The surface that the binder covered on its target, a Rieske domain-containing protein from Porphyromonas, was made up of strand residues and neighbouring loops. It offered valine and leucine side chains, a few charged and aromatic groups, and a stretch of loop rich in glycine and proline. All structures and changes in binding described here came from computation, not from measurement.

Target sequence: MRRWVSLFVLLFALFSCGEQGVELEVEHPLRRLPIALRVSLDHEGRVLLEPYSYMLYERPLYHGERLGYMGVVVVHGVGEQYAAYDLACPYCWPTEAAVVPSLNSAKGVVIAECAECHTVYDLALGLAHPVAGPGSYPLLEYRAYRRGSQLWIE

Starting minibinder, 89 residues: MEAFLEAQAIVKDLVKELEELKKKGASKEELIKQINKMRRTAKELKKAVIEDLRKTVKDKKEAKQNIKNIRYYFRRLDQVLIRELKAAA

This is the structural model for those sequences.
Amino acid sequence: MRRWVSLFVLLFALFSCGEQGVELEVEHPLRRLPIALRVSLDHEGRVLLEPYSYMLYERPLYHGERLGYMGVVVVHGVGEQYAAYDLACPYCWPTEAAVVPSLNSAKGVVIAECAECHTVYDLALGLAHPVAGPGSYPLLEYRAYRRGSQLWIE
Amino acid sequence: MEAFLEAQAIVKDLVKELEELKKKGASKEELIKQINKMRRTAKELKKAVIEDLRKTVKDKKEAKQNIKNIRYYFRRLDQVLIRELKAAA
């Protein structure tokens, strides 16, 4: 398992020609903020153990908690991939508009939609890229990684 | 939008099948076969989603942006599948 993950690092060098800055966008509208959030997968975050689940963190629980611009959605994506995204809609920025995550359909698809511009973002594969509406930038992503029974978002 | 959601559900099922093969200790050959099937299917799904967007999104500027976003989504998926293929080999 660990050897298998290490092989992914070597793949980045093979596609350098296709990644010469023409990929997505030159710069994201939002600058990354320091963020601090820990989730207990044994307790308040138990729902995140299920694939294609999500949790919203719109308000700090304690003084040291930092939730970025408009709050954070934490998603259990494909496999063991956890992802965390700022709720601030990049298309509307600097106008503060929060996207609203939902479980859209019995098929377990997780999306987020901005009520202001109606851009729809796909959260299911952990890419948070727009799939409908006027937006062109993905949601701002934070690092999410599991340490035992905790999920750390930084 | 509806065509993309159907495509995403198909991709989810294929990923689940790959994970089940890994859990069973499937051979290198079986994993490669499944991954190549996933890559072929993803190409067909991309084409279908883009065709649907051209037919259903009324605003031309929005349709163009949505198609660009869908191409990015499937390119990222294929990059993941290429990494899986290399790991299986």
């Amino acid at each position: 398992m660990r050897r298998w993950v290490s092989l992914f690092v070597l793949l980045f060098a093979l596609f350098s020609c296709g990644e010469q800055g023409v990929e997505l966008e030159v710069e994201h509208p939002l600058r990354r903020l320091p963020i601090a959030l820990r989730v207990s997968l044994d307790h308040e975050g138990r729902v995140l153990l299920e694939p294609y689940s999500y949790m919203l963190y719109e308000r700090p629980l304690y003084h040291g908690e930092r939730l970025g611009y408009m709050g954070v959605v934490v998603v259990h994506g494909v496999g063991e991939q956890y992802a965390a995204y700022d709720l601030a809609c990049p298309y509307c920025w600097p106008t503060e508009a929060a996207v609203v995550p939902s479980l859209n359909s019995a098929k377990g698809v997780v999306i987020a939609e901005c009520a202001e511009c109606h851009t729809v973002y796909d959260l299911a594969l952990g890419l948070a890229h727009p799939v409908a509406g006027p937006g062109s930038y993905p949601l701002l992503e934070y690092r999410a990684y599991r340490r035992g029974s905790q999920l750390w978002i930084e | 939008m509806e065509a993309f959601l159907e495509a995403q559900a198909i991709v989810k099922d294929l990923v689940k099948e790959l994970e089940e093969l890994k859990k069973k200790g499937a051979s290198k050959e079986e994993l490669i076969k499944q991954i190549n099937k996933m890559r072929r299917t993803a190409k067909e799904l991309k084409k279908a989603v883009i065709e649907d967007l051209r037919k259903t999104v009324k605003d031309k500027k929005e349709a163009k942006q949505n198609i660009k976003n869908i191409r990015y989504y499937f390119r990222r998926l294929d990059q993941v599948l290429i990494r899986e293929l290399k790991a299986a080999a």

The binder met this surface mainly with helices 1 and 3. Helix 1 lay against the strands, reaching the target's Tyr52, Val78, Val109 and Asp122, while helix 3 followed the target loop from Leu125 to Ser136. Each round applied its mutations to the incumbent, the best design up to that point.

Round 1 set N66G and A87E against the starting design, and the predicted advantage went to the starting design. In helix 3, binder Asn66 had rested on target Ala132 and hydrogen-bonded to the backbone of target Gly133, whereas binder Ala87 had no lasting contact. The variant could not be placed reliably on the target. Glycine removes the side chain and tends to loosen a helix, making N66G the likelier cause, although the mutations were not tested apart. Neither was kept.

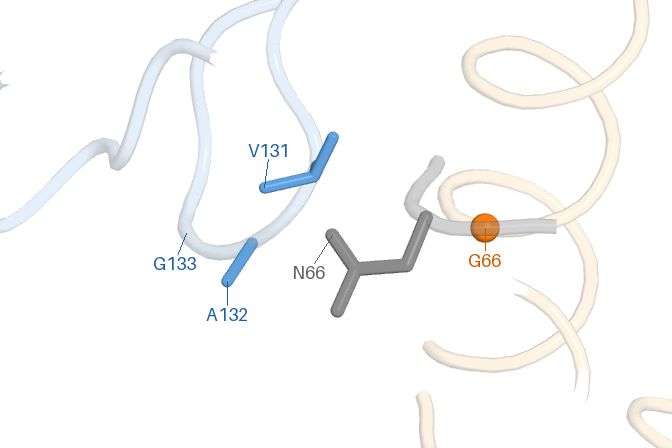
N66G beside target Val131, Ala132 and Gly133, with the old residue in gray, the new in orange and the target's residues in blue. Only one of the repeated predictions is pictured each time, with dashes for its possible hydrogen bonds; the text goes by what most predictions agree on, which may be fewer bonds.

For K12E and Q65Y, in round 2, the predicted binding outlook was negative. Binder Lys12 in helix 1 had leaned on target Tyr52, and binder Gln65 in helix 3 on target Ser136. With no dependable pose for the variant, it was unclear whether the reversed charge, the bulky ring or both were responsible. The starting design remained the incumbent.

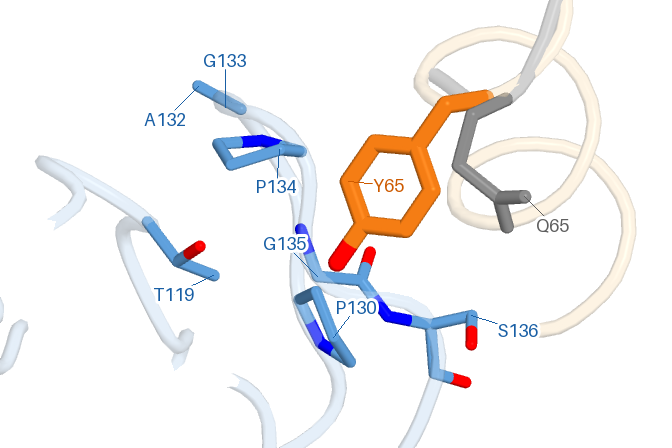
Q65Y, with the variant laid onto the earlier design's pose, near target Gly133, Pro134, Gly135 and Ser136.

Round 3 made a single change, Q65H, and the computed outcome for binding was an improvement. Where the glutamine had touched target Ser136, the histidine sat against target Pro134 and hydrogen-bonded to the backbone of Gly133, Pro134 and Gly135. A glycine-rich loop offers mostly backbone, so a compact ring with polar nitrogens probably suited it well. Elsewhere, binder Asn69 gained a hydrogen bond to target His129 and binder Leu5 reached target Lys107, while binder Glu62 left target Gly133. Q65H was carried forward.

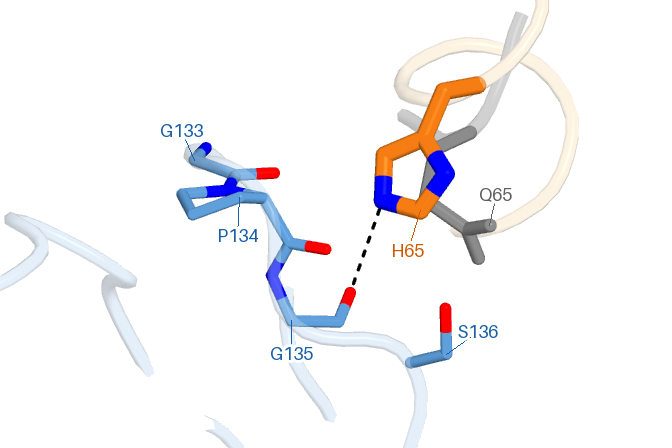
Q65H alongside target Gly133, Pro134, Gly135 and Ser136.

The predicted effect of Y73F in round 4, judged against the incumbent, was stronger binding. The tyrosine in helix 3 had lain against target Asp122, Leu125 and Leu127; phenylalanine kept those partners and added His129. Removing the hydroxyl may have let the ring settle more comfortably among the leucines. Binder Val11 also met target Leu125, and binder Ala9 lost touch with target Lys107. The mutation was retained.

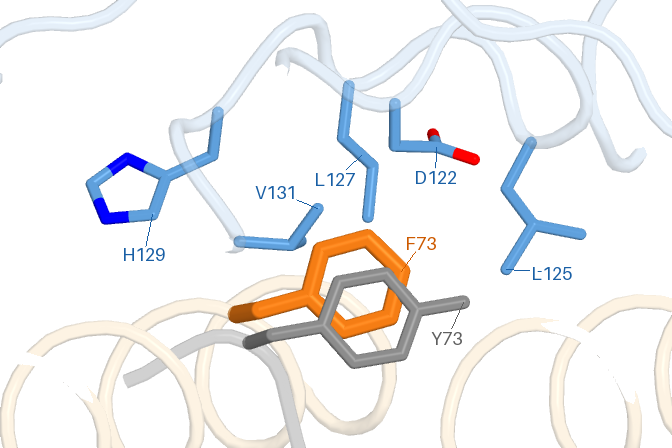
Y73F among target Asp122, Leu125, Leu127, His129 and Val131.

Round 5 paired V11I with E19D, and predicted binding moved in neither direction to any real extent. Both were conservative changes in helix 1. Isoleucine touched target Leu125 as valine had, and the shorter aspartate gave up direct contact with target Glu80 while leaving a negative charge near it. The incumbent stayed.

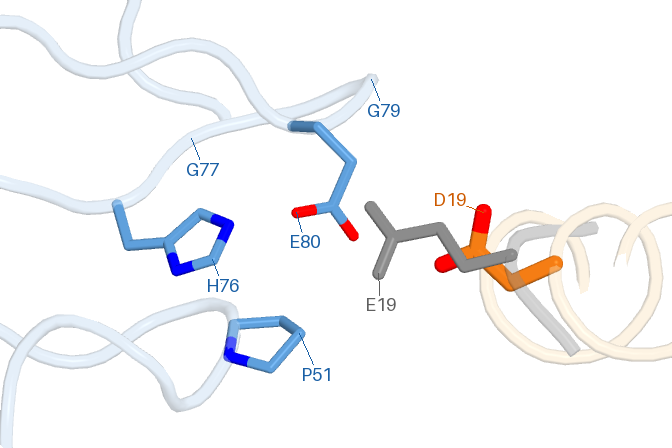
E19D near target His76, Gly77, Gly79 and Glu80.

With Q8F and N69Y introduced in round 6, the modelled affinity fell sharply. Binder Gln8 had fitted against target Val109, Ala124 and Leu125 and hydrogen-bonded to Asp122. Binder Asn69 had rested on target Pro130 and bonded to the backbone of Gly135. No trustworthy pose emerged for the variant, which was dropped. Large rings on both contacting helices may have crowded the interface, but the damage could not be assigned to either one.

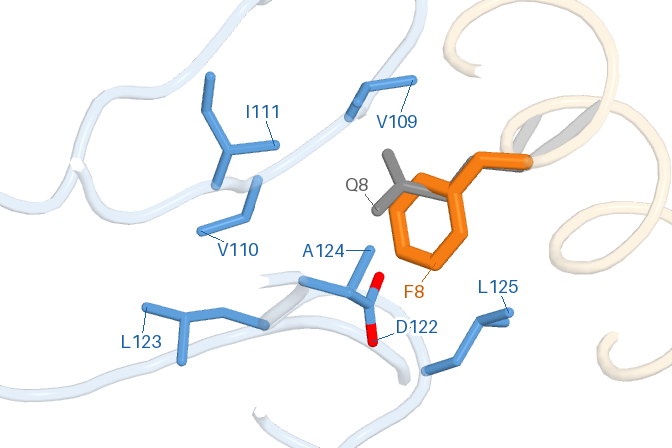
Q8F, with the variant laid onto the earlier design's pose, among target Val109, Asp122, Ala124 and Leu125.

In round 7, N69H with R83S faced the incumbent, and the incumbent held a large advantage in predicted binding. The binder shifted on the target, and its His69 lay against target Tyr137 in place of Pro130 and Gly135. Binder Gln8 lost target Ala124, binder Val11 lost target Leu125, and binder His65 lost its bond to target Gly133. Binder position 83 made no persistent contact before or after, so the simplest inference was that the small asparagine helped hold helix 3 in register. An indirect effect of R83S was not excluded, and both mutations were discarded.

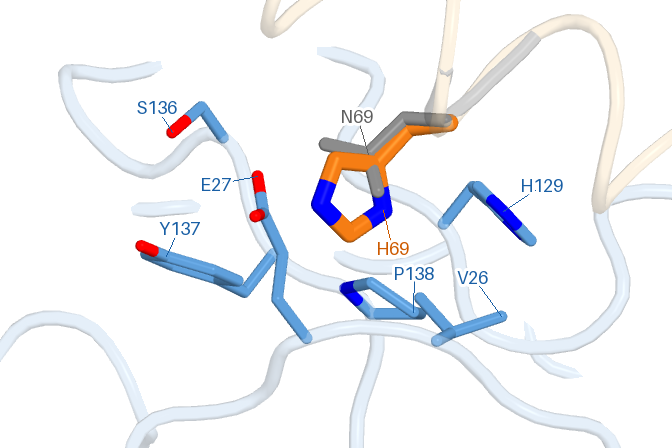
N69H, with the old binder laid onto the new pose, near target His129, Ser136, Tyr137 and Pro138.

The computed binding outlook for V15E, in round 8, was strongly negative. The valine in helix 1 had nestled against target Tyr52 and Val78, and the variant had no reliable placement. A carboxylate is costly to strip of water, and these neighbours offered no positive charge in return, which probably accounted for the loss. Valine stayed.

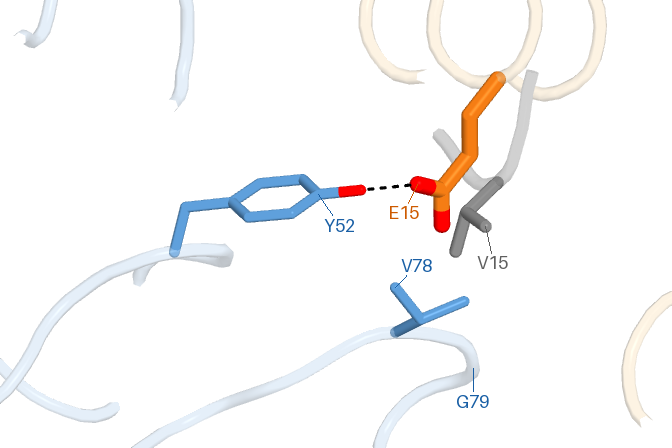
V15E beside target Tyr52, Val78 and Gly79.

Round 9 changed the binder by Y72F, and the predicted result was a decline in binding. Either ring on helix 3 lay against target His129, and the only contact lost was a distant one, between binder Gln8 and target Ala124. A polar tip may have been useful here, but the contacts did not explain the result. The mutation was not kept.

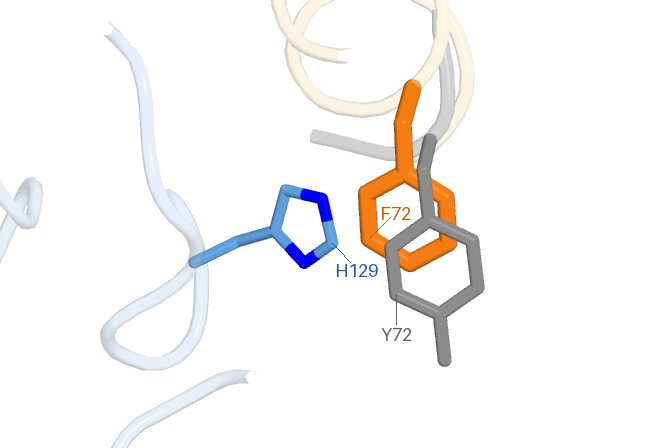
Y72F next to target His129.

Judged against the incumbent, the effect of E19K in round 10 was a reduction in predicted binding. The binder's glutamate had sat against the like-charged target Glu80, and lysine turned that apparent repulsion into a salt bridge. The contacts therefore gave no reason for the decline, though exposed salt bridges often contribute little because water competes for both partners. Glutamate was retained.

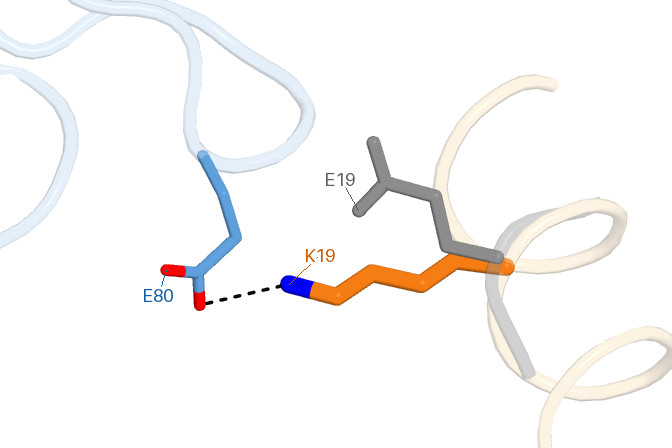
E19K and target Glu80, with the old binder laid onto the new pose.

Round 11 combined E6W and V11K, and the direction of predicted binding was steeply downward. In helix 1, binder Glu6 had formed a salt bridge with target Lys107, and binder Val11 had touched target Leu125. The variant's position on the target was uncertain. Losing the charge pair and forcing a lysine against a leucine were both plausible causes, and neither mutation went forward.

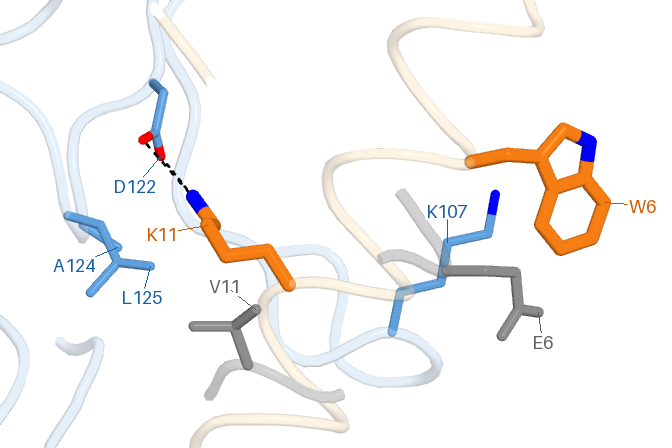
V11K and E6W with target Lys107, Asp122, Ala124 and Leu125.

Once V15Y and R76L were introduced in round 12, the binder's predicted affinity rose. Its Tyr15 lay on target Val78, without the valine's contact to Tyr52, and its Leu76 took over the arginine's place against target Leu127. Binder Asn66 also gained a hydrogen bond to the backbone of target Gly133. Each new side chain presented uncharged surface to a hydrophobic partner, so either could have supplied the gain. The variant became the incumbent.

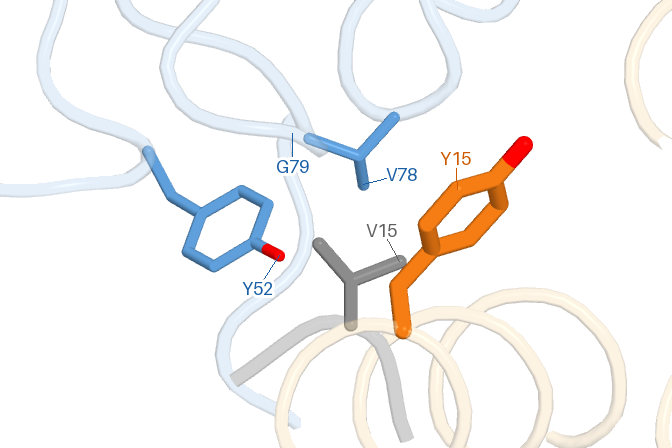
V15Y beside target Tyr52, Val78 and Gly79.

Round 13 compared K12H plus E19A with that incumbent, and the binding prediction favored the incumbent. Histidine kept the lysine's contacts with target Tyr52 and Gly108, but alanine no longer reached target Gly79 as the glutamate had. The salt bridge from binder Glu2 to target Lys107 disappeared, as did the hydrogen bond from binder Asn69 to target His129. These scattered losses may have added up, with neither mutation clearly to blame. Both were set aside.

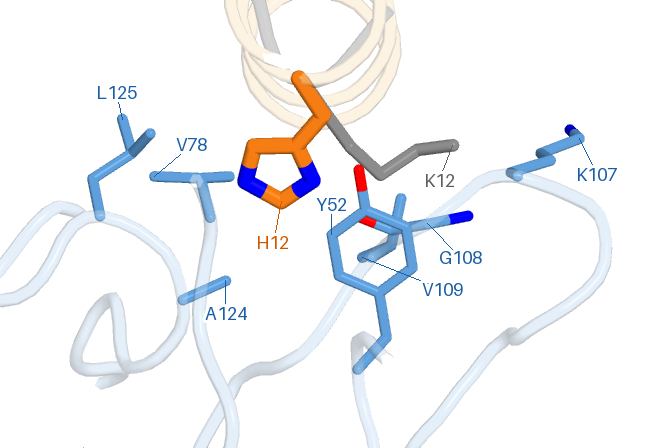
K12H among target Tyr52, Lys107, Gly108 and Val109.

For F4I and Q8I, in round 14, the modelled binding outlook was positive. In helix 1, binder Ile4 kept the phenylalanine's contact with target Val131. Binder Ile8 stayed against target Val109 and Leu125, giving up the glutamine's contact with Ala124 and its hydrogen bonds to Asp122 and the Val110 backbone. The bond from binder Asn66 to target Gly133 also went. A compact hydrophobic fit may have been worth more than those polar links, though the share owed to F4I was unknown. Both mutations were carried forward.

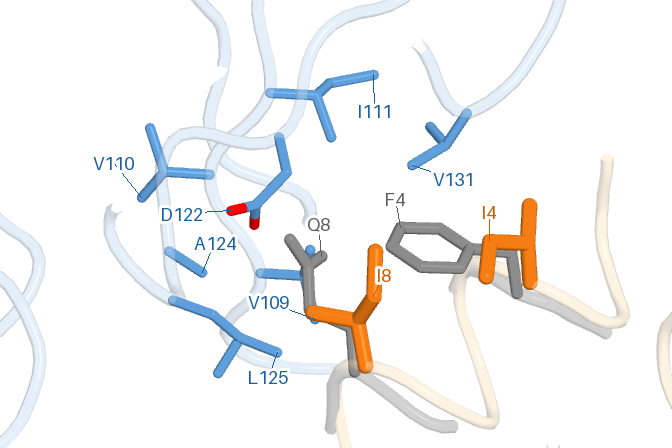
Q8I and F4I with target Val109, Asp122, Leu125 and Val131.

Round 15 brought in Y72E, and the outcome was essentially no change in predicted binding. Glutamate lay against target His129 as tyrosine had. Taken with the decline for phenylalanine, this suggested that polarity mattered more at this position than an aromatic ring. The incumbent stood.

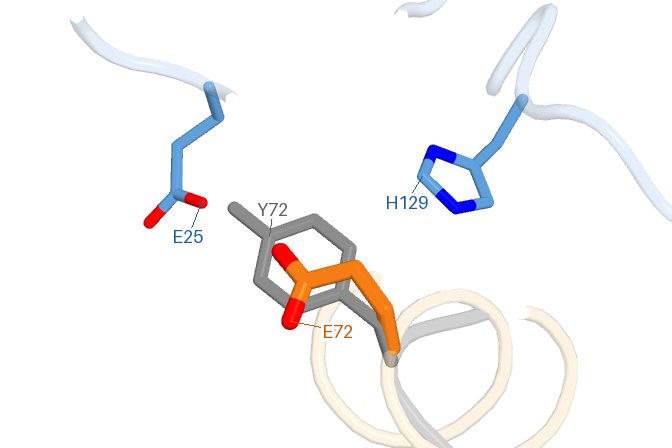
Y72E near target Glu25 and His129.

The best design overall was the one from round 14, carrying F4I, Q8I, V15Y, Q65H, Y73F and R76L. It was predicted to bind far better than the starting design, and its interface was modelled with confidence.

Final sequence: MEAILEAIAIVKDLYKELEELKKKGASKEELIKQINKMRRTAKELKKAVIEDLRKTVKDKKEAKHNIKNIRYFFRLLDQVLIRELKAAA

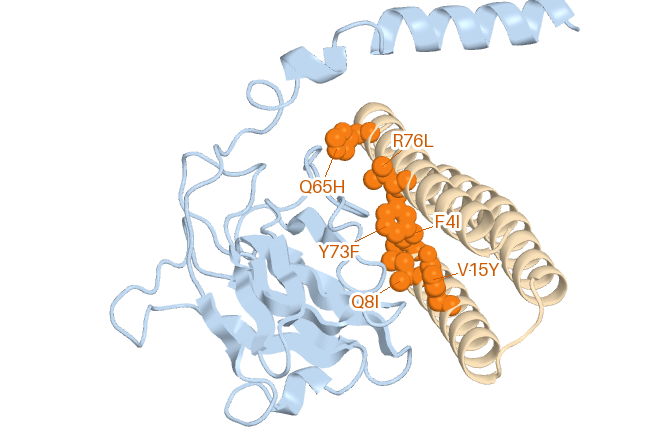
The whole final complex, with the target in pale blue, the binder in pale orange and the side chains that differ from the start as orange spheres.

The predictions favored a binder with a hydrophobic centre: phenylalanine at position 73 against target Leu125, Leu127 and Val131, and valine or isoleucine at 11 against target Leu125. Around these, they favored isoleucines at binder positions 4 and 8 for target Val131 and Val109, and tyrosine at 15 with leucine at 76 for target Val78 and Leu127, each supported only as a pair. Along the target's glycine-rich loop, they preferred compact hydrogen-bonding side chains, namely the binder's His65, Asn69 and probably Asn66. Binder position 72 did best with a polar group beside target His129, and the best design kept glutamates at 2 and 6 facing target Lys107, along with its own Lys12 and Glu19.

The clearest things to avoid on the binder were a negative charge at 15, phenylalanine at 72 and lysine at 19, despite the salt bridge that lysine formed. On the less certain evidence of paired mutations, the predictions also disfavored rings at 8 and 69, glycine at 66, lysine at 11, tryptophan at 6, and glutamate or histidine at 12.